# Substitutions in a nanobody against a DUF1653 domain-containing protein

The target is a DUF1653 domain-containing protein, or one domain of it: MKRHEIEPGIYRHFKGNEYEVLGVAHHSETEEPFVVYRALYGDYGLWVRPLEMFCEKVDKNTYPDAEQEYRFERIRA

The starting binder is a nanobody (VHH): QVQLQESGGGLVQPGGSLRLSCAASGFTFGDYGMNWVRQAPGEGREWVSSISNNGRIIYYADSVKGRFTIARDNVKNTLYLLMDSLKSDDTAVYYCARDPPGPHDNPLALSSWGQGTQVTVSS

The two are predicted to dock like this:
């Protein structure tokens, strides 16, 4: 069972907000992988999202005009 | 404290137009994406439109595309919904809602909501 590797860097969410991805952390008891990232707006808070969810595609039924294929796409290092 | 106050609703005939406004305070308005959501009587909430913090990325639900226009004024801290060619199916309470501080999957998983403004389209 493989998860996609996530490179650190600046990612754009398809709704326009940008985040700094710091890397992948693992839950200490379950080993579930989470992407760790910082919002580049507001209070610059740290967030986690399950790796599978972070790597999901945009729902084109809801957002048919989205230019991004994935919810998060890396835009620079 | 985040505060969102909608206004501009009312009774209009089919084919009419309305302009909704949402006054925002208690947060840095220009840092957040904003949304309109509506709820018809006896139904669940339906996401209508979203606009990014700088206004460059805009999405619409298929049911309103081509008829509604979302806009924002980051100087006045105000979100707008310009509604044209109104139909009876547009009758609902319309809510202004802010994106959460993190990303979200569900278009209705929003962090702050206004009180709503009633739009009624009837002949």
């Amino acid at each position: 069972m493989k998860r996609h590797e996530i490179e650190p860097g600046i990612y754009r969410h398809f709704k326009g907000n940008e985040y700094e991805v710091l890397g992948v952390a693992h839950h200490s008891e379950t080993e579930e992988p989470f992407v760790v990232y910082r919002a580049l707006y507001g209070d610059y808070g740290l967030w986690v999202r399950p790796l599978e969810m972070f790597c999901e595609k945009v729902d084109k039924n809801t957002y048919p005009d989205a230019e991004q294929e994935y919810r998060f796409e890396r835009i620079r290092a | 404290q985040v505060q969102l106050q909608e206004s501009g609703g009312g009774l209009v005939q089919p084919g009419g137009s309305l302009r909704l406004s949402c006054a925002a305070s208690g947060f840095t308005f220009g840092d957040y994406g904003m949304n309109w959501v509506r709820q018809a009587p006896g139904e669940g909430r339906e996401w209508v439109s979203s606009i990014s913090n700088n206004g460059r990325i805009i999405y619409y639900a298929d049911s309103v595309k081509g008829r509604f226009t979302i806009a924002r004024d980051n100087v006045k801290n105000t979100l707008y919904l310009l509604m044209d060619s109104l139909k009876s199916d547009d009758t609902a309470v319309y809510y202004c809602a802010r994106d959460p501080p993190g990303p979200h999957d569900n278009p209705l998983a929003l962090s702050s909501w206004g009180q709503g403004t009633q739009v009624t389209v009837s002949s």

Numbering runs sequentially along each chain, without an antibody scheme. Every structure and binding outcome here comes from computational prediction rather than measurement.

The site spans strands and loops of the target. Its Lys15 meets all three binder CDRs, while its Phe14, Tyr63 and Ala66 lie against CDR2, and its Tyr41 and Gly42 against CDR1. CDR3 crosses the target's aromatic Tyr19, Tyr37 and Trp47 to reach a charged patch of Arg49, Glu56 and Arg71.

## Step 1: Ile57Asn/Pro107Arg

The starting design is our first parent sequence. Its Ile57, in CDR2, rests against target Lys15, and its Pro107, in CDR3, grazes target Tyr63. Incorporating Ile57Asn/Pro107Arg is predicted to reduce affinity sharply. No reliable pose emerges to explain this, and neither substitution can be blamed alone.

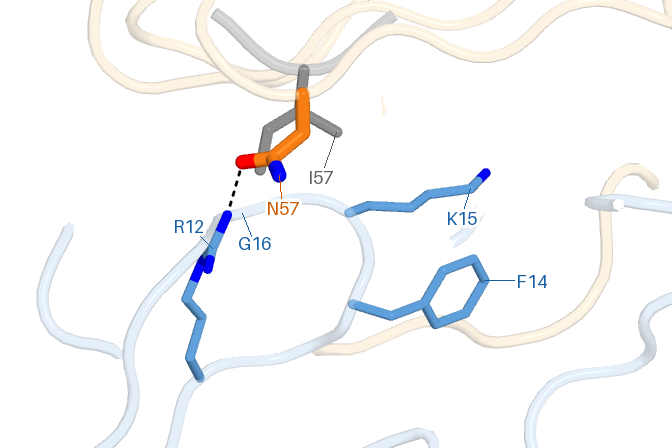
Ile57Asn near target Phe14, Lys15 and Gly16, with the old side chain gray, the new one orange and target residues blue. Each close-up shows one of several predicted models, with close polar atoms joined by dashes; the discussion ignores those that don't recur across predictions.

## Step 2: Gly102Ile

Gly102, in CDR3, only brushes target Tyr19, Tyr41 and Trp47. Compared with the parent sequence, the binder carrying Gly102Ile shows essentially no change in predicted affinity. Isoleucine packs against target Tyr37 and Trp47, but binder Pro103 loses its own contact with Tyr37, so gains and losses may cancel. Glycine stays.

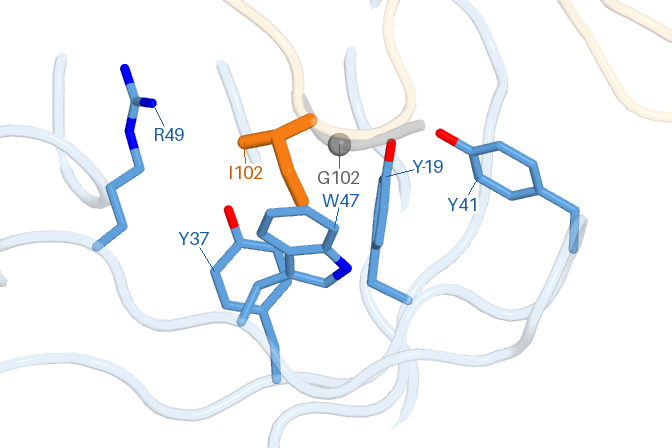
Gly102Ile among target Tyr19, Tyr37, Tyr41 and Trp47.

## Step 3: Asp31Ser

Asp31, in CDR1, lies against target Tyr41 and hydrogen-bonds to the backbone of target Gly42. The Asp31Ser variant is predicted to perform on par with the parent sequence, which is retained. Serine hardly reaches either residue, suggesting that these contacts contribute little.

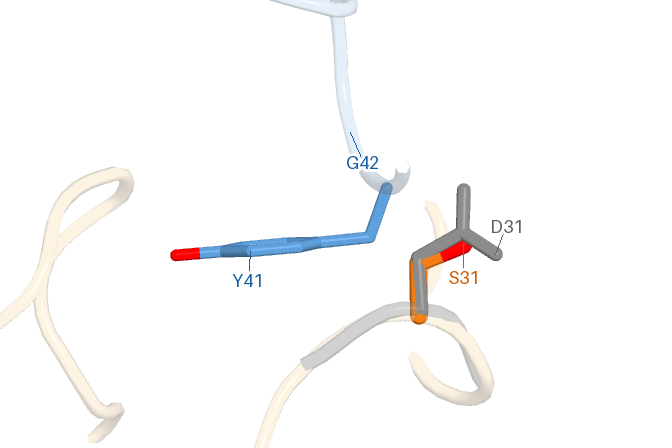
Asp31Ser beside target Tyr41 and Gly42.

## Step 4: Asp99Arg

Asp99, in CDR3, forms a salt bridge with target Lys15. Introducing Asp99Arg is expected to lower binding. The variant cannot be placed with confidence, but a longer, positive side chain would plausibly repel the lysine that aspartate attracts.

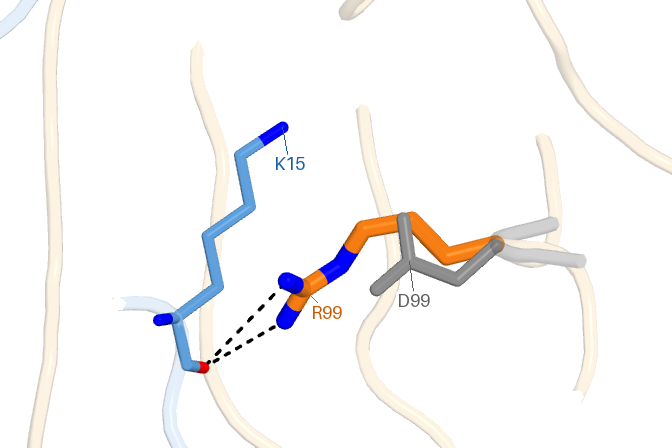
Asp99Arg beside target Lys15.

## Step 5: Pro101Tyr/His104Asp

In CDR3, Pro101 sits on target Trp47 and bonds through its backbone to target Tyr41, while His104 hydrogen-bonds to target Lys15. With Pro101Tyr/His104Asp, predicted binding stays put. The tyrosine keeps the tryptophan contact and hydrogen-bonds to target Asp43, whereas the aspartate only skims target His13, Arg49 and Arg71. The new bonds may simply offset the lost ones, and neither substitution is kept.

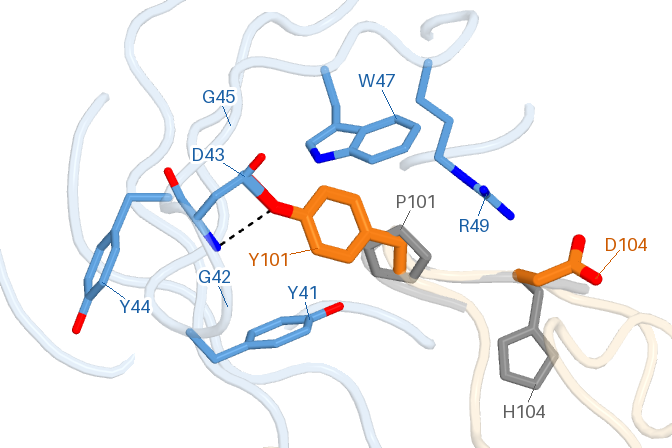
Pro101Tyr/His104Asp with target Tyr41, Asp43, Trp47 and Arg49.

## Step 6: Tyr59Asn

Tyr59, in CDR2, nestles among target Phe14, Lys15, Tyr63 and Ala66 and hydrogen-bonds to the Phe14 backbone. If Tyr59Asn were made, modelled binding would probably be compromised. There is no dependable pose, but asparagine is presumably too small to replace the ring's packing.

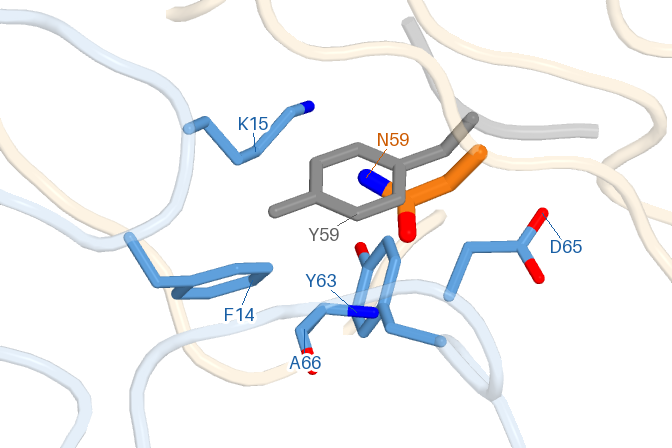
Tyr59Asn among target Phe14, Lys15, Tyr63 and Ala66.

## Step 7: Tyr59Trp

Here the same tyrosine, with its packing and its bond to target Phe14, gives way to a larger aromatic. Incorporating Tyr59Trp is predicted to reduce affinity greatly, and no convincing complex results. Aromatic character alone seems insufficient: the indole may fit poorly, and it lacks the hydroxyl.

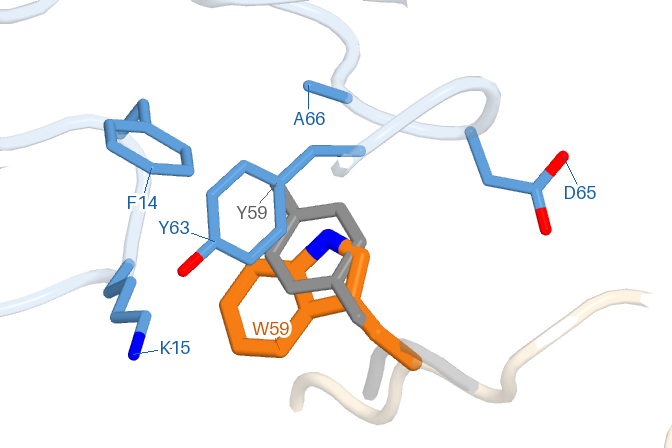
Tyr59Trp with target Phe14, Lys15, Tyr63 and Ala66.

## Step 8: Gly33Val

Gly33, in CDR1, has no consistent contact with the target. Compared with the parent sequence, the binder carrying Gly33Val shows a large gain in predicted affinity and becomes the new parent.

Valine packs against target Lys15, probably filling space beside the lysine's aliphatic stem. The backbones of binder Asp31 and Pro103 gain hydrogen bonds to target Asn17 and Arg49, respectively. Binder Asn35 and His104 lose their bonds to the lysine, apparently an affordable price.

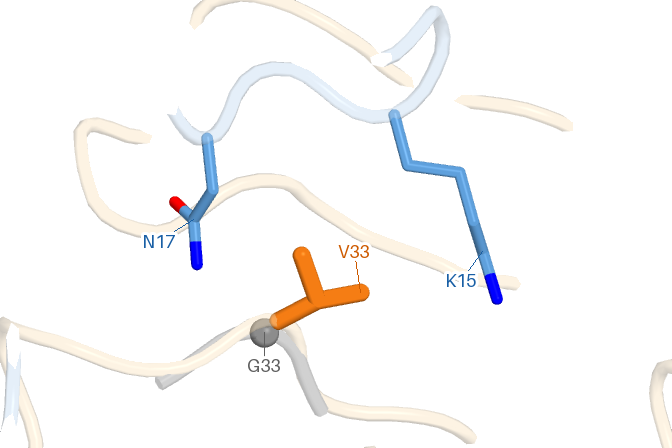
Gly33Val beside target Lys15 and Asn17.

## Step 9: His104Thr

In the Val33 parent, the backbone of His104 hydrogen-bonds to target Arg71. The His104Thr variant performs about as well as the parent sequence in the prediction. The backbone bond switches to target Lys15, and binder Asp105 picks up contacts with target His13 and Phe14. The loop seems to adjust without net benefit, and histidine stays.

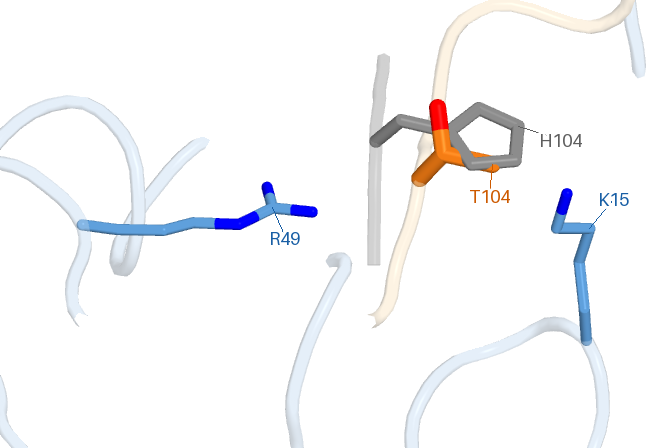
His104Thr near target Lys15 and Arg49.

## Step 10: Tyr59His

Binder Tyr59 still contacts target Phe14, Lys15, Tyr63 and Ala66. Introducing Tyr59His is predicted to lower binding substantially. Histidine preserves the bond to the Phe14 backbone but no longer packs against Tyr63, and binder Asp31 loses its bonds to target Asn17 and Gly42. A hydrogen bond at position 59 therefore seems inadequate without tyrosine's full reach.

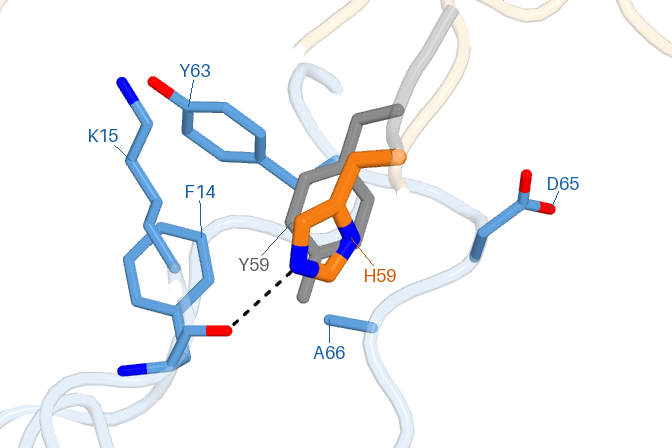
Tyr59His among target Phe14, Lys15, Tyr63 and Ala66.

## Step 11: Tyr59Glu/Asp105Gln

This step replaces both the tyrosine against target Phe14 and CDR3's Asp105, which forms salt bridges with target Arg49 and Arg71 close to target Glu56. With Tyr59Glu/Asp105Gln, computed binding goes down steeply, leaving no trustworthy pose. Earlier steps make the lost tyrosine a likely cause, though the two effects cannot be separated.

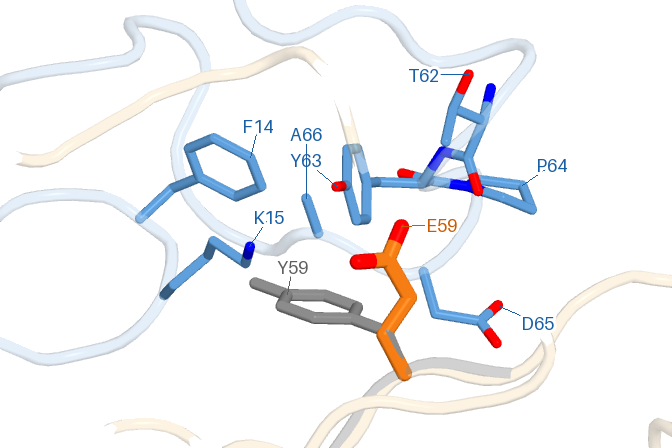
Tyr59Glu, with the variant overlaid on the parent's pose, near target Phe14, Lys15, Tyr63 and Asp65.

## Step 12: Ser50Thr/Asp105Arg

Ser50, in CDR2, makes only glancing contact with target Lys15. Binder Asp105 pairs with the two target arginines but sits near the like charge of target Glu56. If Ser50Thr/Asp105Arg were made, modelled binding would probably be improved, and both substitutions join Val33 in the parent sequence.

Threonine packs against the lysine as binder Ile57 eases away from it. Arg105 lies on Met53, in a target helix, and forms a salt bridge with Glu56, although it is now near the like charge of target Arg49. This step alone cannot apportion the credit.

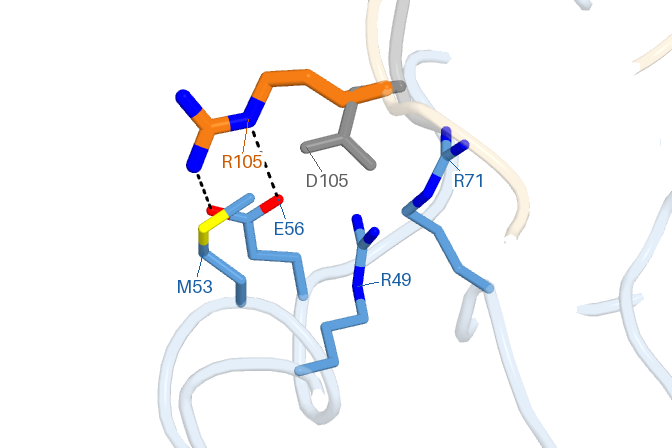
Asp105Arg with target Arg49, Met53, Glu56 and Arg71.

## Step 13: Arg105Asp

This reversal removes the arginine that contacts target Met53 and Glu56 while leaving binder Thr50 in place. Incorporating Arg105Asp is predicted to reduce affinity. Aspartate recovers its bridges to target Arg49 and Arg71 but again faces Glu56, and binder Pro101 loses a backbone bond to target Tyr19. Arginine itself thus contributes, probably by combining charge pairing with nonpolar packing.

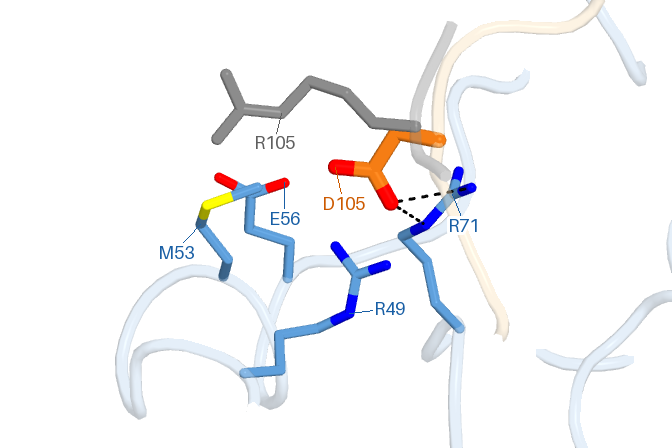
Arg105Asp with target Arg49, Met53, Glu56 and Arg71.

## Step 14: Val33Gln/Ile57Gln

Binder Val33 presses on target Lys15, while binder Ile57 now only grazes target Phe14, Lys15 and Gly16. Compared with the parent sequence, the binder carrying Val33Gln/Ile57Gln shows a large loss of predicted affinity. Its placement is uncertain. Losing compact nonpolar packing on the lysine is a plausible cause, but either glutamine could be responsible.

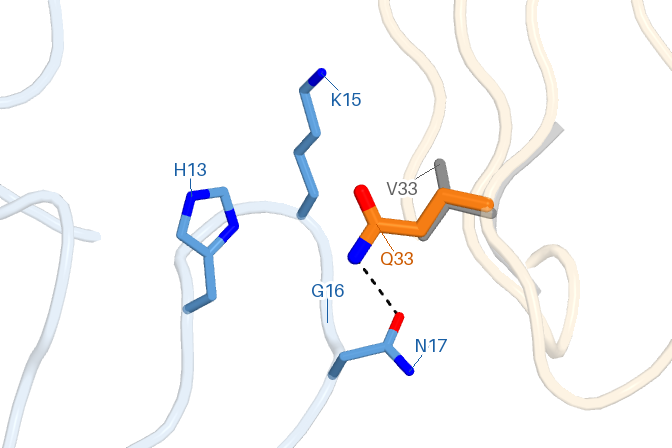
Val33Gln near target His13, Lys15, Gly16 and Asn17.

## Step 15: Asp31Phe

Binder Asp31 lies against target Tyr41 and hydrogen-bonds to target Asn17 and Gly42. The Asp31Phe variant is predicted to perform worse than the parent sequence. Phenylalanine keeps the first two contacts but loses the Gly42 bond. Serine gives up that bond without penalty in the starting design, so the ring's bulk or hydrophobicity may matter more.

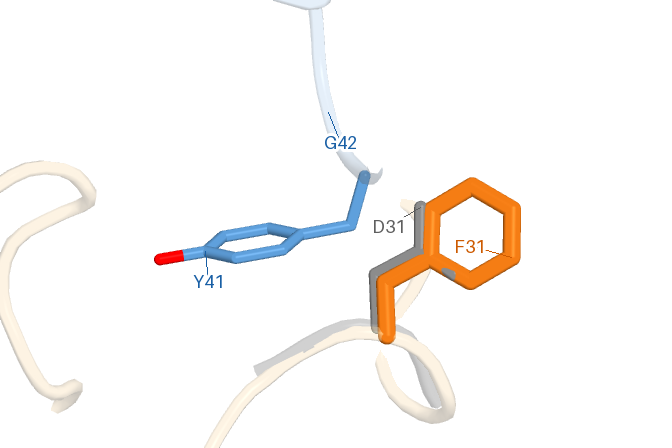
Asp31Phe beside target Tyr41 and Gly42.

## Step 16: Tyr59Glu/Pro107Phe

Binder Tyr59 packs among target Phe14, Lys15, Ala66 and Tyr63, the last of which binder Pro107 just reaches. Introducing Tyr59Glu/Pro107Phe is expected to lower binding severely, and the model settles on no clear pose. This agrees with every other replacement of the tyrosine, while the effect of Pro107Phe alone remains unknown.

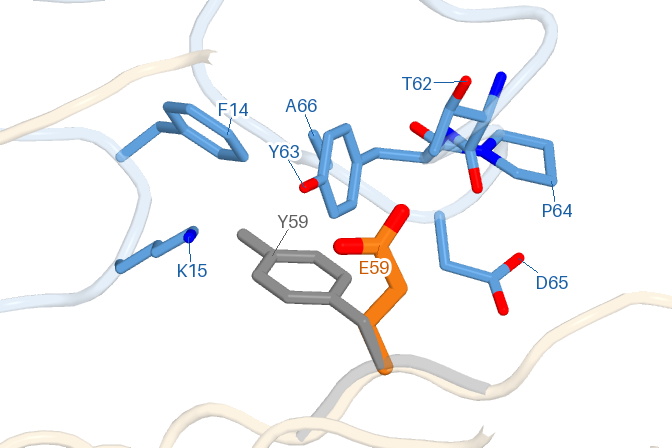
Tyr59Glu, with the variant superimposed on the parent's pose, near target Phe14, Tyr63, Asp65 and Ala66.

## Step 17: Gly102Ser

Binder Gly102 now lightly touches target Tyr37 and Trp47. With Gly102Ser, predicted binding goes up, and serine enters the parent sequence. It hydrogen-bonds to Tyr37 and packs against Trp47, although binder Pro101 loses its backbone bond to target Tyr19. Since isoleucine adds packing without benefit in an earlier parent, the small polar side chain probably makes the difference.

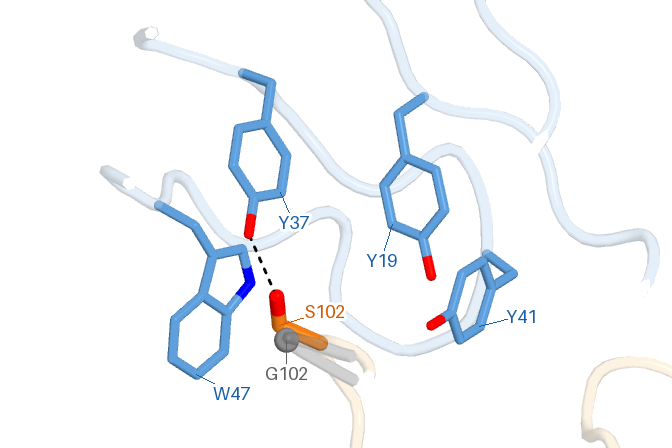
Gly102Ser among target Tyr19, Tyr37, Tyr41 and Trp47.

## Step 18: Ser52Gln

Ser52, in CDR2, is in marginal contact with target Lys15. If Ser52Gln were made, computed binding would probably be compromised, so serine stays. Glutamine reaches target Gly16, but binder Asp31 loses its bond to target Asn17 and binder Tyr32 leaves target Gly42. The longer side chain may nudge CDR1 out of position.

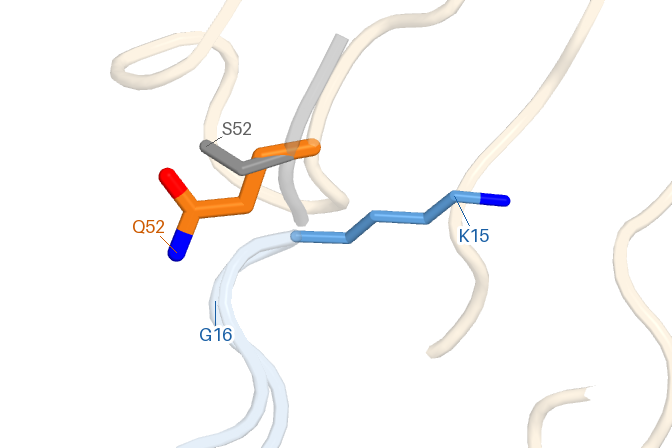
Ser52Gln beside target Lys15 and Gly16.

## The Gly33Val/Ser50Thr/Gly102Ser/Asp105Arg design

The best design overall, predicted to bind far better than the start and with a confidently modelled interface, is: QVQLQESGGGLVQPGGSLRLSCAASGFTFGDYVMNWVRQAPGEGREWVSTISNNGRIIYYADSVKGRFTIARDNVKNTLYLLMDSLKSDDTAVYYCARDPPSPHRNPLALSSWGQGTQVTVSS

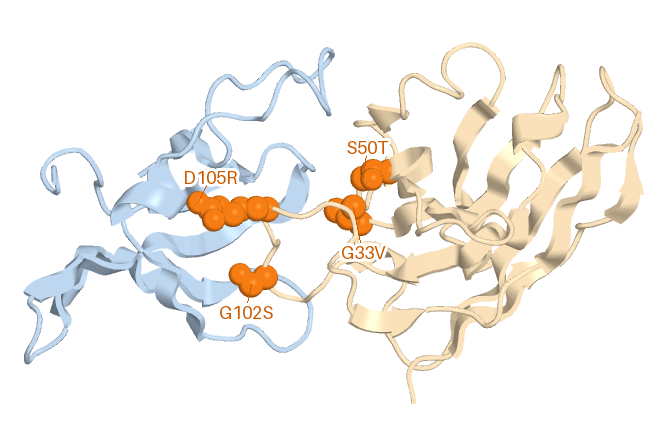
The final complex, with the target pale blue, the binder pale orange and side chains that differ from the start as orange spheres.

## What this target wants from a binder

The predictions favor surrounding target Lys15 with an acidic partner, binder Asp99, and a compact nonpolar one, binder Val33. Binder Thr50 also lies there, though its separate value is unproven. Position 59 needs tyrosine, which bonds to the backbone of target Phe14 while reaching target Tyr63; every variant lacking it fares worse.

In CDR3, the models prefer a small hydrogen-bonding serine at 102, facing target Tyr37, and arginine over aspartate at 105, facing target Met53 and Glu56. Positions 101 and 104 appear more tolerant. The framework adds untested contacts, from binder Trp47 to target Thr62 and Tyr63 and from binder Lys65 to target Asp65.

The predictions argue against a positive charge at binder position 99, a bulky aromatic at 31, a longer side chain at 52, and the paired polar replacements at 33 and 57 or at 57 and 107.